The starting design was an antibody Fv modelled against an IPExxxVDY family protein from Flavobacteriia. The target sequence may represent one domain of that protein.

Target: MCHFKIINRTSNGFLLFCPKRNLYNVSFNNLTFNFDPSEMFSFISFLDKIDTNYWEKEYENSIYEKKIPIPTLQSNFIILLNRNELNELRILLDFKTLKQLLKSGEINYKIIYN

Starting design: VH: DVQLQESGPSLVKPSQTLSLTCSVTGDSITNDFWSWIRKFPGNRLEYMGYVYDDDFNYYNPSLKSRISITRDTSKNQYYLDLNSVTTEDTATYYCANFELEYWGQGTLVTVSA VL: DIVLTQSPATLSVTPGNSVSLSCRASQSVKKSLHWYQQKSHESPRLLIKYAYFLASGIPSRFRGRGRGTRFRLSINSVETEDFGMYFCQQSYSAVKTFGGGTKLEIK

The predicted pose of the binder on its target:
């Protein structure tokens, strides 16, 4: 069993890490991601490269309130974020900067697996 | 600029504890996980483990309960203790960050009677 | 532990020629495979992270590829400064492991 520890927290999210399995669990609003290290690196890199101004302009006149598309592996499923949510998610995943908003020891969290 | 430097004795007798210090500059040690790696004669590299805080660490099972990695945030240093050493623990010891991007220069430790 | 097997053990090359180094994992490490260079009396230097991405300050003649269990490091137009040891390293498992290395030497 994986003993996850909270390594970062924001208003709407948690980042958990299991040292023994080298696994990340990202919880953000109604979304949960299970990442191995390479998936985590790729996701962070993708988010860092998003041009928020471009996407807000592209969907300026659309019906969508949240204008920043995050593609998924499922071709008919797109996640939409607004600027604030994207910025919060970037901060959540930058665990070297935001430490220990919630102090917890080693705790056996059950997570939702793929 | 993150920089790491190992320090400690270059010679340790069998059955004693090998103790090393890594001094970190250019970043606070609270901002990363910090590793020890060793390179044996013959170019074999072994990951020894890491520390984040007192209750959040990882040790290579091959070292069993001989290893302890700790930190001191006030000195911006972290430490390796390897108990009950033998001549097979003779190696160059490196400190590094979690992703193994920043390495110290390495320190050779010889275990000899 | 995940065993990384590097081949060849030694590779002789004339400067200006290109080479390719191999790393094979005993089980899938997905893309969590990294490449290091180590010269005599120096610490390891990160070249490629996560199979493909050049580390900061690494020249573009270095190129990584692969996923799962089979990985390669290519060096286009080898320069005299490139000679030394090359190691692959996986970070998929909690216990990180290294390959046995490939020595790149002048022919």
């Amino acid at each position: 069993m994986c003993h996850f520890k909270i390594i970062n927290r924001t208003s709407n999210g948690f980042l958990l890490f299991c040292p023994k399995r080298n696994l990340y669990n990202v919880s953000f609003n109604n979304l949960t991601f299970n990442f191995d290290p390479s998936e985590m690196f790729s996701f962070i890199s993708f988010l860092d490269k998003i041009d928020t101004n471009y996407w807000e302009k592209e969907y300026e006149n659309s019906i969508y309130e949240k204008k920043i598309p995050i593609p998924t592996l499922q071709s008919n499923f797109i996640i939409l974020l607004n600027r604030n949510e994207l910025n919060e998610l970037r901060i959540l995943l930058d665990f070297k900067t935001l430490k220990q908003l919630l102090k917890s020891g080693e705790i056996n969290y059950k997570i939702i697996y793929n | 600029d993150v920089q790491l430097q190992e320090s400690g004795p270059s010679l340790v007798k069998p059955s004693q504890t090998l103790s090393l210090t890594c001094s970190v500059t250019g970043d606070s040690i609270t901002n990363d996980f910090w590793s020890w790696i060793r390179k044996f004669p013959g170019n074999r590299l072994e990951y020894m483990g890491y520390v984040y805080d007192d209750d959040f660490n990882y040790y290579n099972p091959s070292l069993k309960s001989r290893i302890s990695i700790t930190r001191d945030t006030s000195k911006n240093q972290y430490y390796l203790d390897l108990n009950s050493v033998t001549t097979e623990d003779t190696a160059t010891y490196y400190c590094a960050n979690f992703e193994l991007e920043y390495w110290g220069q390495g320190t050779l430790v010889t275990v000899s009677a | 532990d995940i065993v990384l097997t590097q081949s060849p053990a030694t590779l002789s090359v004339t400067p200006g020629n290109s080479v390719s180094l191999s790393c094979r994992a005993s089980q899938s490490v997905k893309k969590s495979l990294h490449w290091y260079q180590q010269k005599s009396h120096e610490s390891p230097r990160l070249l490629i992270k996560y199979a493909y991405f050049l580390a900061s300050g690494i020249p573009s003649r270095f190129r990584g590829r692969g996923r799962g269990t089979r990985f390669r490091l290519s060096i286009n137009s080898v320069e005299t400064e490139d000679f030394g040891m090359y190691f692959c390293q996986q970070s998929y498992s909690a216990v990180k492991t290294f390959g046995g290395g490939t020595k790149l030497e002048i022919k």

All structures and effects were computed, and none was measured experimentally. Numbering runs sequentially along each chain rather than by an antibody scheme.

VL sat against a target helix and nearby loops. VL Tyr50 packed on target Pro37, Ser38 and Phe41, with VL Lys49 and Phe53 also against Phe41. VL Lys30 formed salt bridges with target Asp36 and Glu39, and the CDR-L3 backbone hydrogen-bonded to target Asn22. VH Phe33, Phe56 and Phe98 gathered on target Phe17 in a strand, while VH Asp32 paired with target Lys96. Each trial modified the best design so far, called the template, and was compared with it.

## Trial 1: VL K49R

VL Lys49, a framework residue, lay against target Phe41. Arginine was predicted to destabilize the complex, and the template was kept. No reliable pose emerged, but the broader guanidinium group may have fitted less well beside the ring.

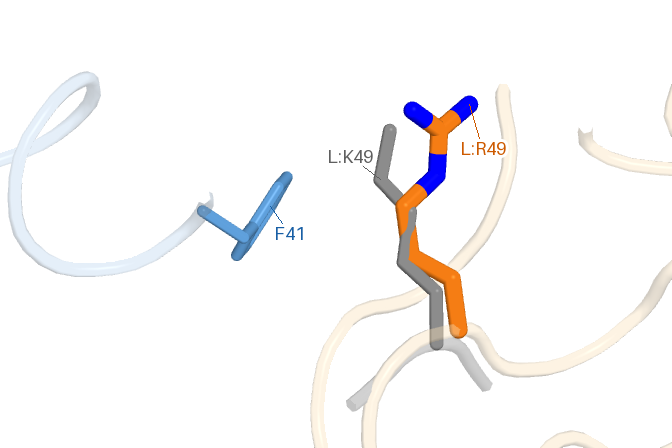
VL K49R beside target Phe41, with the old side chain gray, the new one orange and the target residue blue. Dashes in these pictures mark polar contacts in a single prediction; a bond that most other predictions lack is treated as absent in the text.

## Trial 2: VL K30D and K31T

In CDR-L1, VL Lys30 paired with target Asp36 and Glu39, while VL Lys31 grazed target Ser38. The predicted effect was strongly negative. The variant could not be placed with confidence. An aspartate facing two acids probably turned attraction into repulsion, although the substitutions were not tested separately.

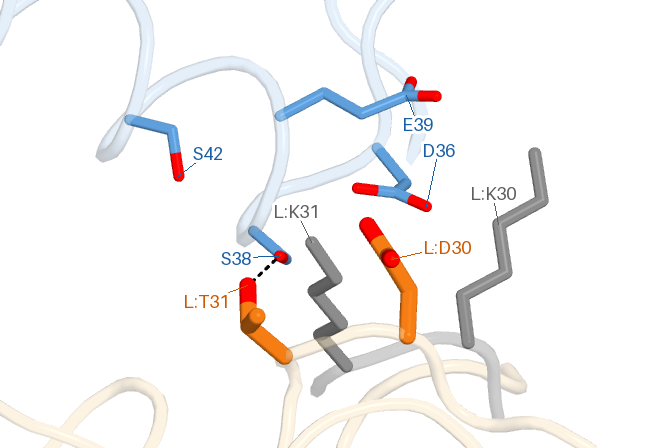
VL K30D and K31T with target Asp36, Ser38, Glu39 and Ser42.

## Trial 3: VL Y50V

VL Tyr50 in CDR-L2 covered target Pro37, Ser38 and Phe41. Valine was expected to hurt badly. Its contacts were uncertain, but a short, branched side chain presumably could not span the helix surface as the ring had.

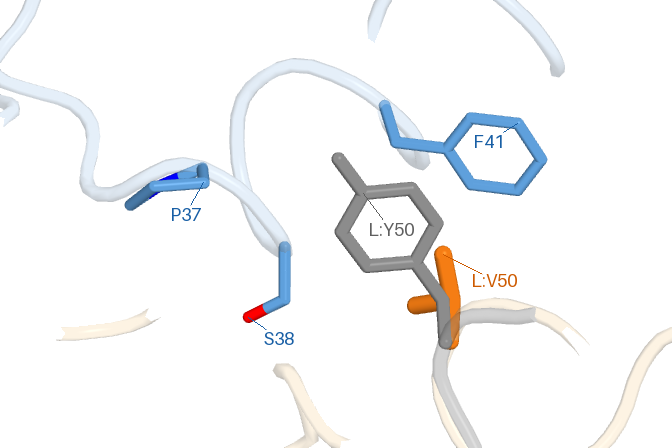
VL Y50V laid onto the earlier pose, with target Pro37, Ser38 and Phe41.

## Trial 4: VH D32K and VL Y92L

VH Asp32 in CDR-H1 formed a salt bridge with target Lys96, and VL Tyr92 in CDR-L3 rested on target Asp36. Together the substitutions were predicted to be highly deleterious. No dependable pose was found. Repulsion between lysines, lost ring packing or both could have been responsible.

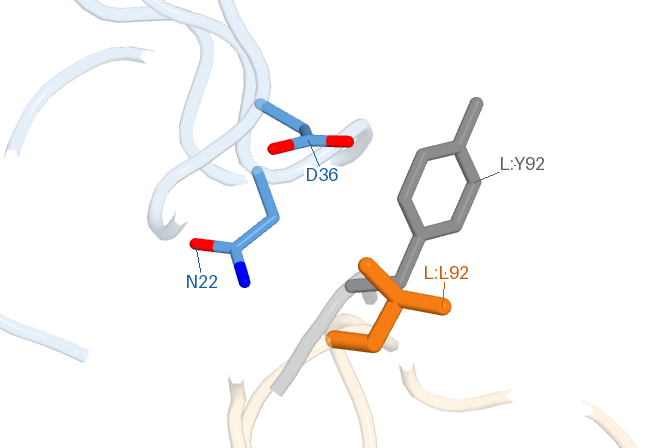
VL Y92L with target Asn22 and Asp36.

## Trial 5: VL F53H

VL Phe53 in CDR-L2 leaned on target Phe41. Histidine was predicted to stabilize the complex and entered the template. It kept the same contact. A smaller, more polar ring may have suited the surroundings, but the contacts alone did not explain the gain.

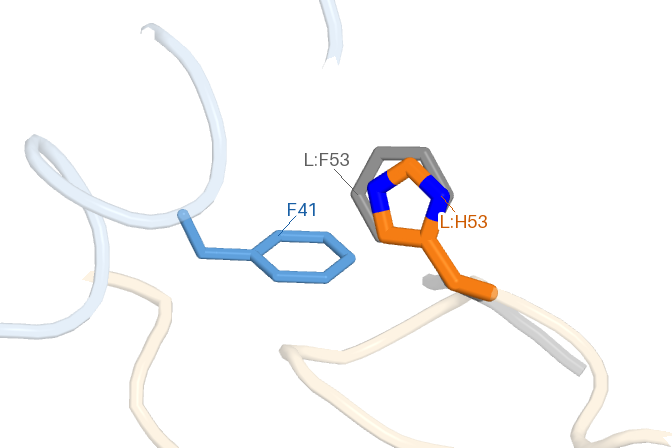
VL F53H beside target Phe41.

## Trial 6: VL K49D

VL Lys49 still lay against target Phe41. Aspartate was predicted to destabilize the complex greatly, and the pose was unresolved. Since arginine had also fared poorly, positive charge alone seemed insufficient, and lysine's long, slender chain probably mattered.

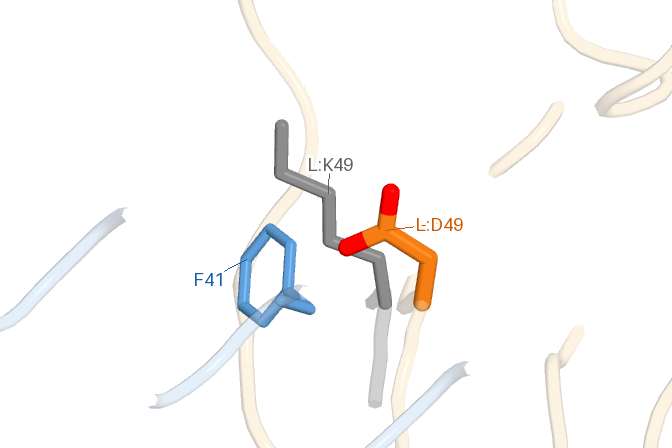
VL K49D beside target Phe41.

## Trial 7: VH N31E and VL Y50L

VH Asn31 in CDR-H1 brushed target Lys96 and Thr97, while VL Tyr50 covered target Pro37, Ser38 and Phe41. The pair was expected to hurt severely. No trustworthy pose resulted. Given trial 3, losing the tyrosine was the likelier cause, though the glutamate may have contributed.

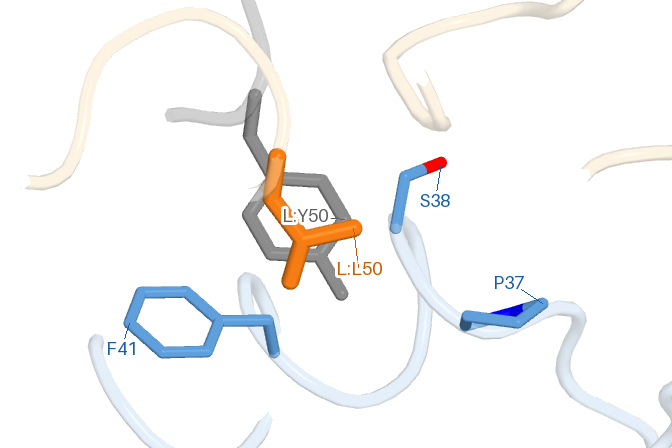
VL Y50L with target Pro37, Ser38 and Phe41.

## Trial 8: VH D55E and VL S91M

Both original residues made backbone hydrogen bonds, VH Asp55 in CDR-H2 to target Lys5 and VL Ser91 in CDR-L3 to target Asn22. The predicted effect was negative. VL Met91 kept its bond, but VH Glu55 had no lasting contact and VH Phe56 left target Ile7. Target Lys5 gained packing from VH Tyr52 and a salt bridge with VH Asp53, apparently too little to compensate. Neither substitution could be blamed alone.

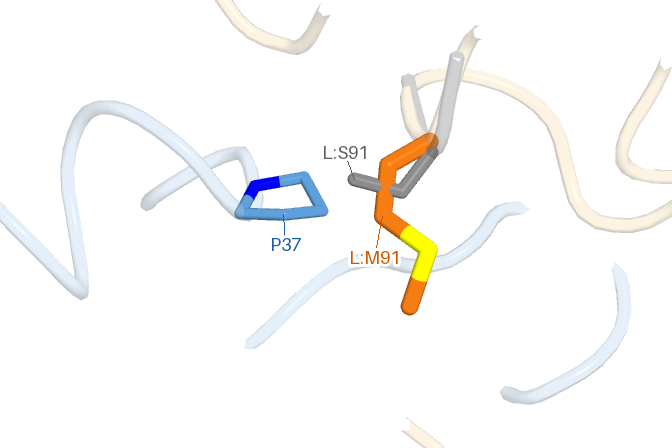
VL S91M near target Pro37.

## Trial 9: VL Y92N

VL Tyr92 rested on target Asp36. Asparagine was predicted to be strongly deleterious. Although the variant had no reliable pose, the result suggested that a small amide could not replace the ring's broad surface. Losing that ring may also have mattered in trial 4.

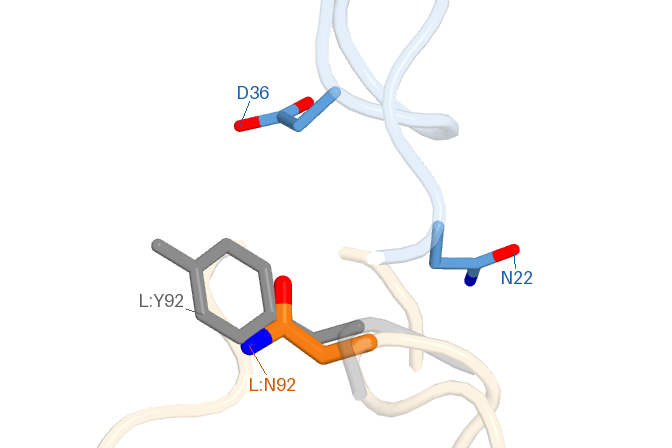
VL Y92N with target Asn22 and Asp36.

## Trial 10: VH F56Y

VH Phe56 in CDR-H2 contacted target Lys5, Ile7, Phe17 and Pro19. Tyrosine had a large negative predicted effect. Its placement was uncertain, but the added hydroxyl may have crowded this largely nonpolar patch or been buried without a partner.

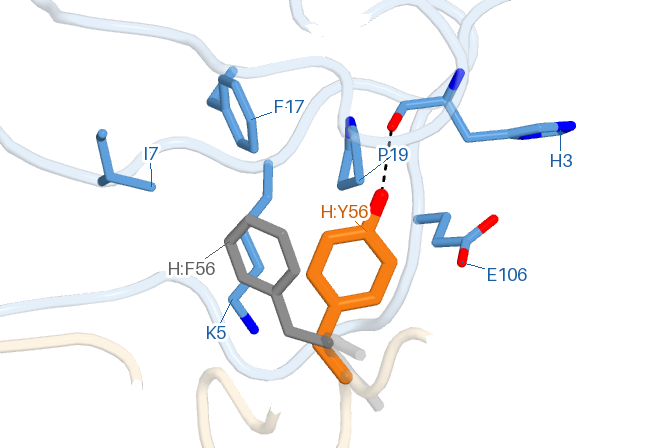
VH F56Y with target residues including Lys5, Ile7, Phe17 and Pro19.

## Trial 11: VH Y52L

VH Tyr52 in CDR-H2 had no persistent target contact. Leucine was expected to help and was carried forward. It made no steady contact either, while VH Asp55 lost its bond to target Lys5 and VH Phe56 its packing on target Ile7. These changes did not account for the improvement, which may have arisen indirectly through loop shape.

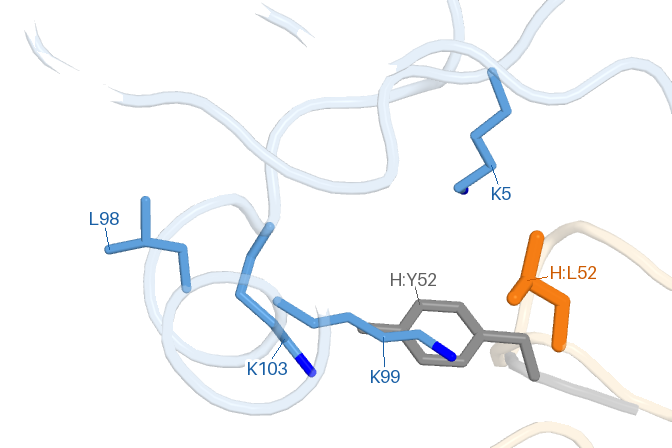
VH Y52L with target Lys5, Leu98, Lys99 and Lys103.

## Trial 12: VL Y52D and V95T

Neither VL Tyr52 in CDR-L2 nor VL Val95 in CDR-L3 touched the target consistently. The pair was predicted to be beneficial, and both substitutions joined the template. The new residues also lacked steady contacts, but VH Asp32 gained packing on target Lys96 and the VL Tyr92 backbone bonded to target Asn22. The benefit was probably indirect and could not be assigned to either substitution.

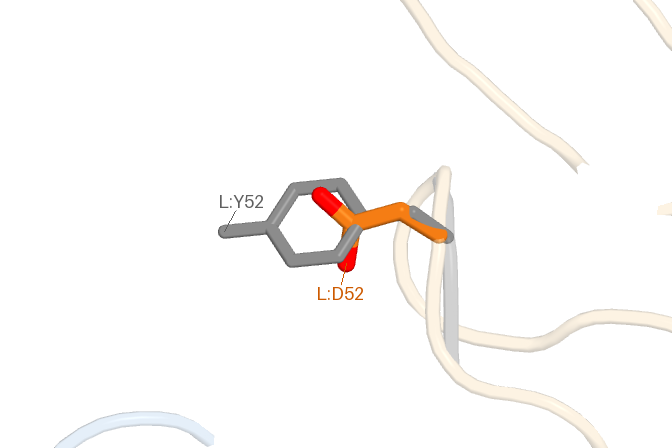
VL Y52D, with no target residue close enough to be drawn.

## Trial 13: VH F56T and VL S32N

VH Phe56 packed against target Lys5, Phe17 and Pro19, and VL Ser32 in CDR-L1 hydrogen-bonded to the backbone of target Ser38. The combination was predicted to stabilize the complex and became the template.

VL Asn32 kept that bond, added hydrogen bonds to target Asp36 and Ser38, and packed against the serine. VH Thr56 only skimmed target Lys5 and Pro19, and VL Tyr92 and Ser93 lost their backbone bonds to target Asn22. An amide can both donate and accept hydrogen bonds, which plausibly suited this polar site, but neither substitution was tried alone.

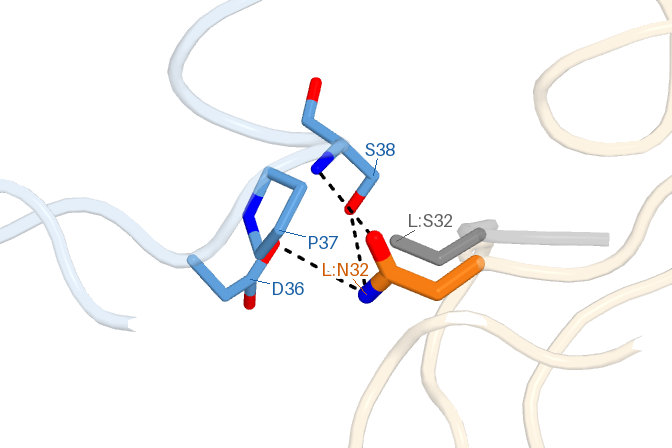
VL S32N with target Asp36, Pro37 and Ser38.

## Trial 14: VH S28Y and VL N32F

VH Ser28 in CDR-H1 had no stable contact, whereas VL Asn32 bonded to target Asp36 and Ser38. A large destabilization of the complex was predicted. The pose was uncertain. Phenylalanine's bulk and lack of side-chain hydrogen bonding offered a likely explanation, though the new tyrosine could not be excluded.

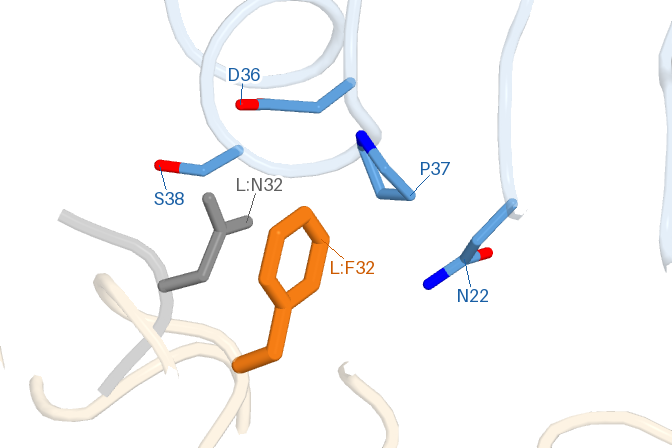
VL N32F with target Asn22, Asp36, Pro37 and Ser38.

## Trial 15: VH N31W

VH Asn31 made only glancing contact with target Lys96. Tryptophan was predicted to be roughly neutral and was not adopted. It packed against target Lys99, and VH Asp27 gained a salt bridge with target Lys103. These additions may have been too exposed to solvent to contribute much.

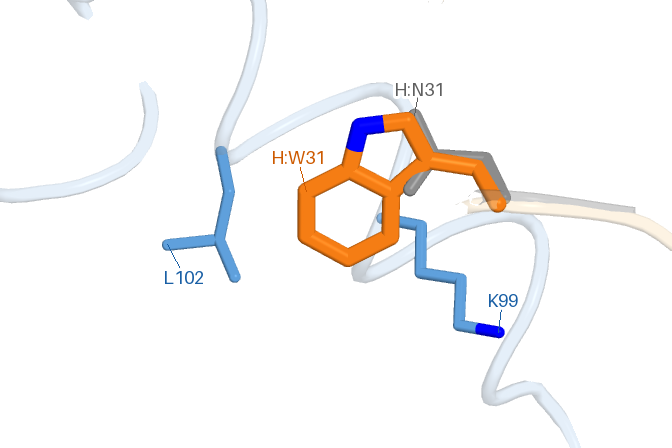
VH N31W with target Lys99 and Leu102, the old binder laid onto the new pose.

## Trial 16: VL N32Q

VL Asn32 held its hydrogen bonds to target Asp36 and Ser38. Glutamine was expected to hurt considerably. No convincing pose was obtained. Because glutamine carries the same amide one methylene farther out, the site probably demanded a precise reach as well as polarity.

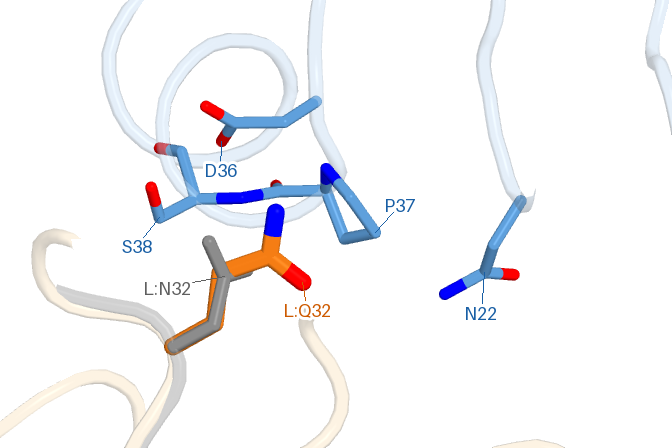
VL N32Q laid onto the earlier pose, with target Asn22, Asp36, Pro37 and Ser38.

## Trial 17: VL A94D

VL Ala94 in CDR-L3 lightly touched target Pro19, Lys20 and Asn22. The predicted effect of aspartate was strongly negative. It packed against target Lys20 without forming a salt bridge, and the binder shifted. A larger, charged group may not have fitted against this loop in the earlier pose.

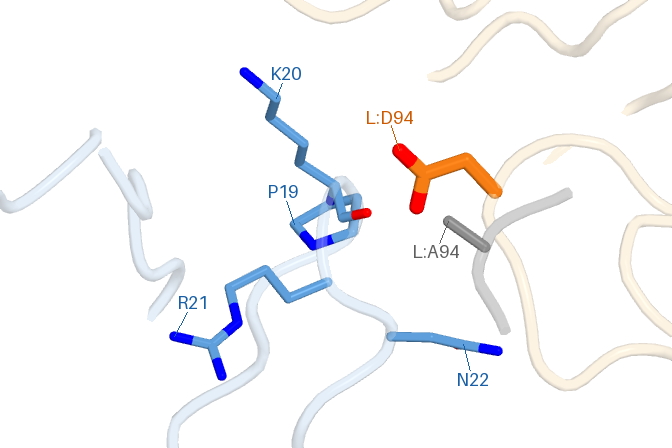
VL A94D with target Pro19, Lys20, Arg21 and Asn22.

## The resulting design

The best design came from trial 13 and was predicted to form a much more stable complex than the start. It carried VH Y52L and F56T together with VL S32N, Y52D, F53H and V95T.

Final design: VH: DVQLQESGPSLVKPSQTLSLTCSVTGDSITNDFWSWIRKFPGNRLEYMGYVLDDDTNYYNPSLKSRISITRDTSKNQYYLDLNSVTTEDTATYYCANFELEYWGQGTLVTVSA VL: DIVLTQSPATLSVTPGNSVSLSCRASQSVKKNLHWYQQKSHESPRLLIKYADHLASGIPSRFRGRGRGTRFRLSINSVETEDFGMYFCQQSYSATKTFGGGTKLEIK

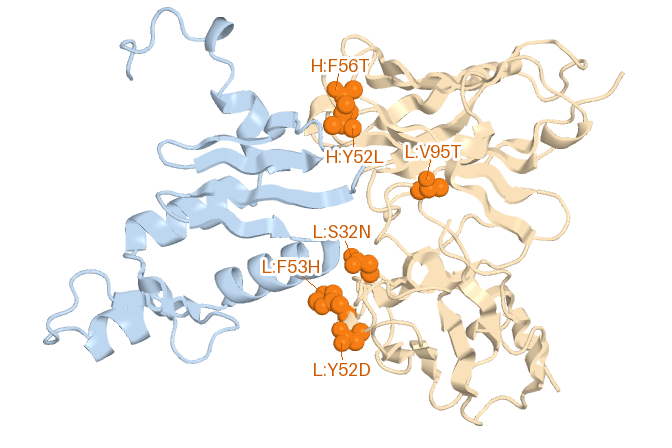
The final complex, with the target pale blue, the binder pale orange and side chains that differ from the start as orange spheres.

In this confidently modelled interface, the predictions favored a close match to the target from Asp36 to Phe41. That meant a positive VL Lys30 facing target Asp36 and Glu39, a short amide at VL Asn32 bonding to target Asp36 and Ser38, and broad rings at VL Tyr50 and Tyr92. Against target Phe41, they preferred lysine at VL 49 and histidine over phenylalanine at VL 53. VH Phe33 and Phe98 on target Phe17, and VH Asp53 paired with target Lys5, supplied further contacts but were never varied. The VL Ser91 backbone held target Asn22.

The predictions argued against acids at VL 49 and 94 and probably VL 30, arginine at VL 49, smaller nonaromatic residues at VL 50 and 92, side chains longer than asparagine at VL 32, and tyrosine at VH 56. They left room for gains at loop positions without steady target contact, such as VH 52, and did not reliably reward extra contacts alone.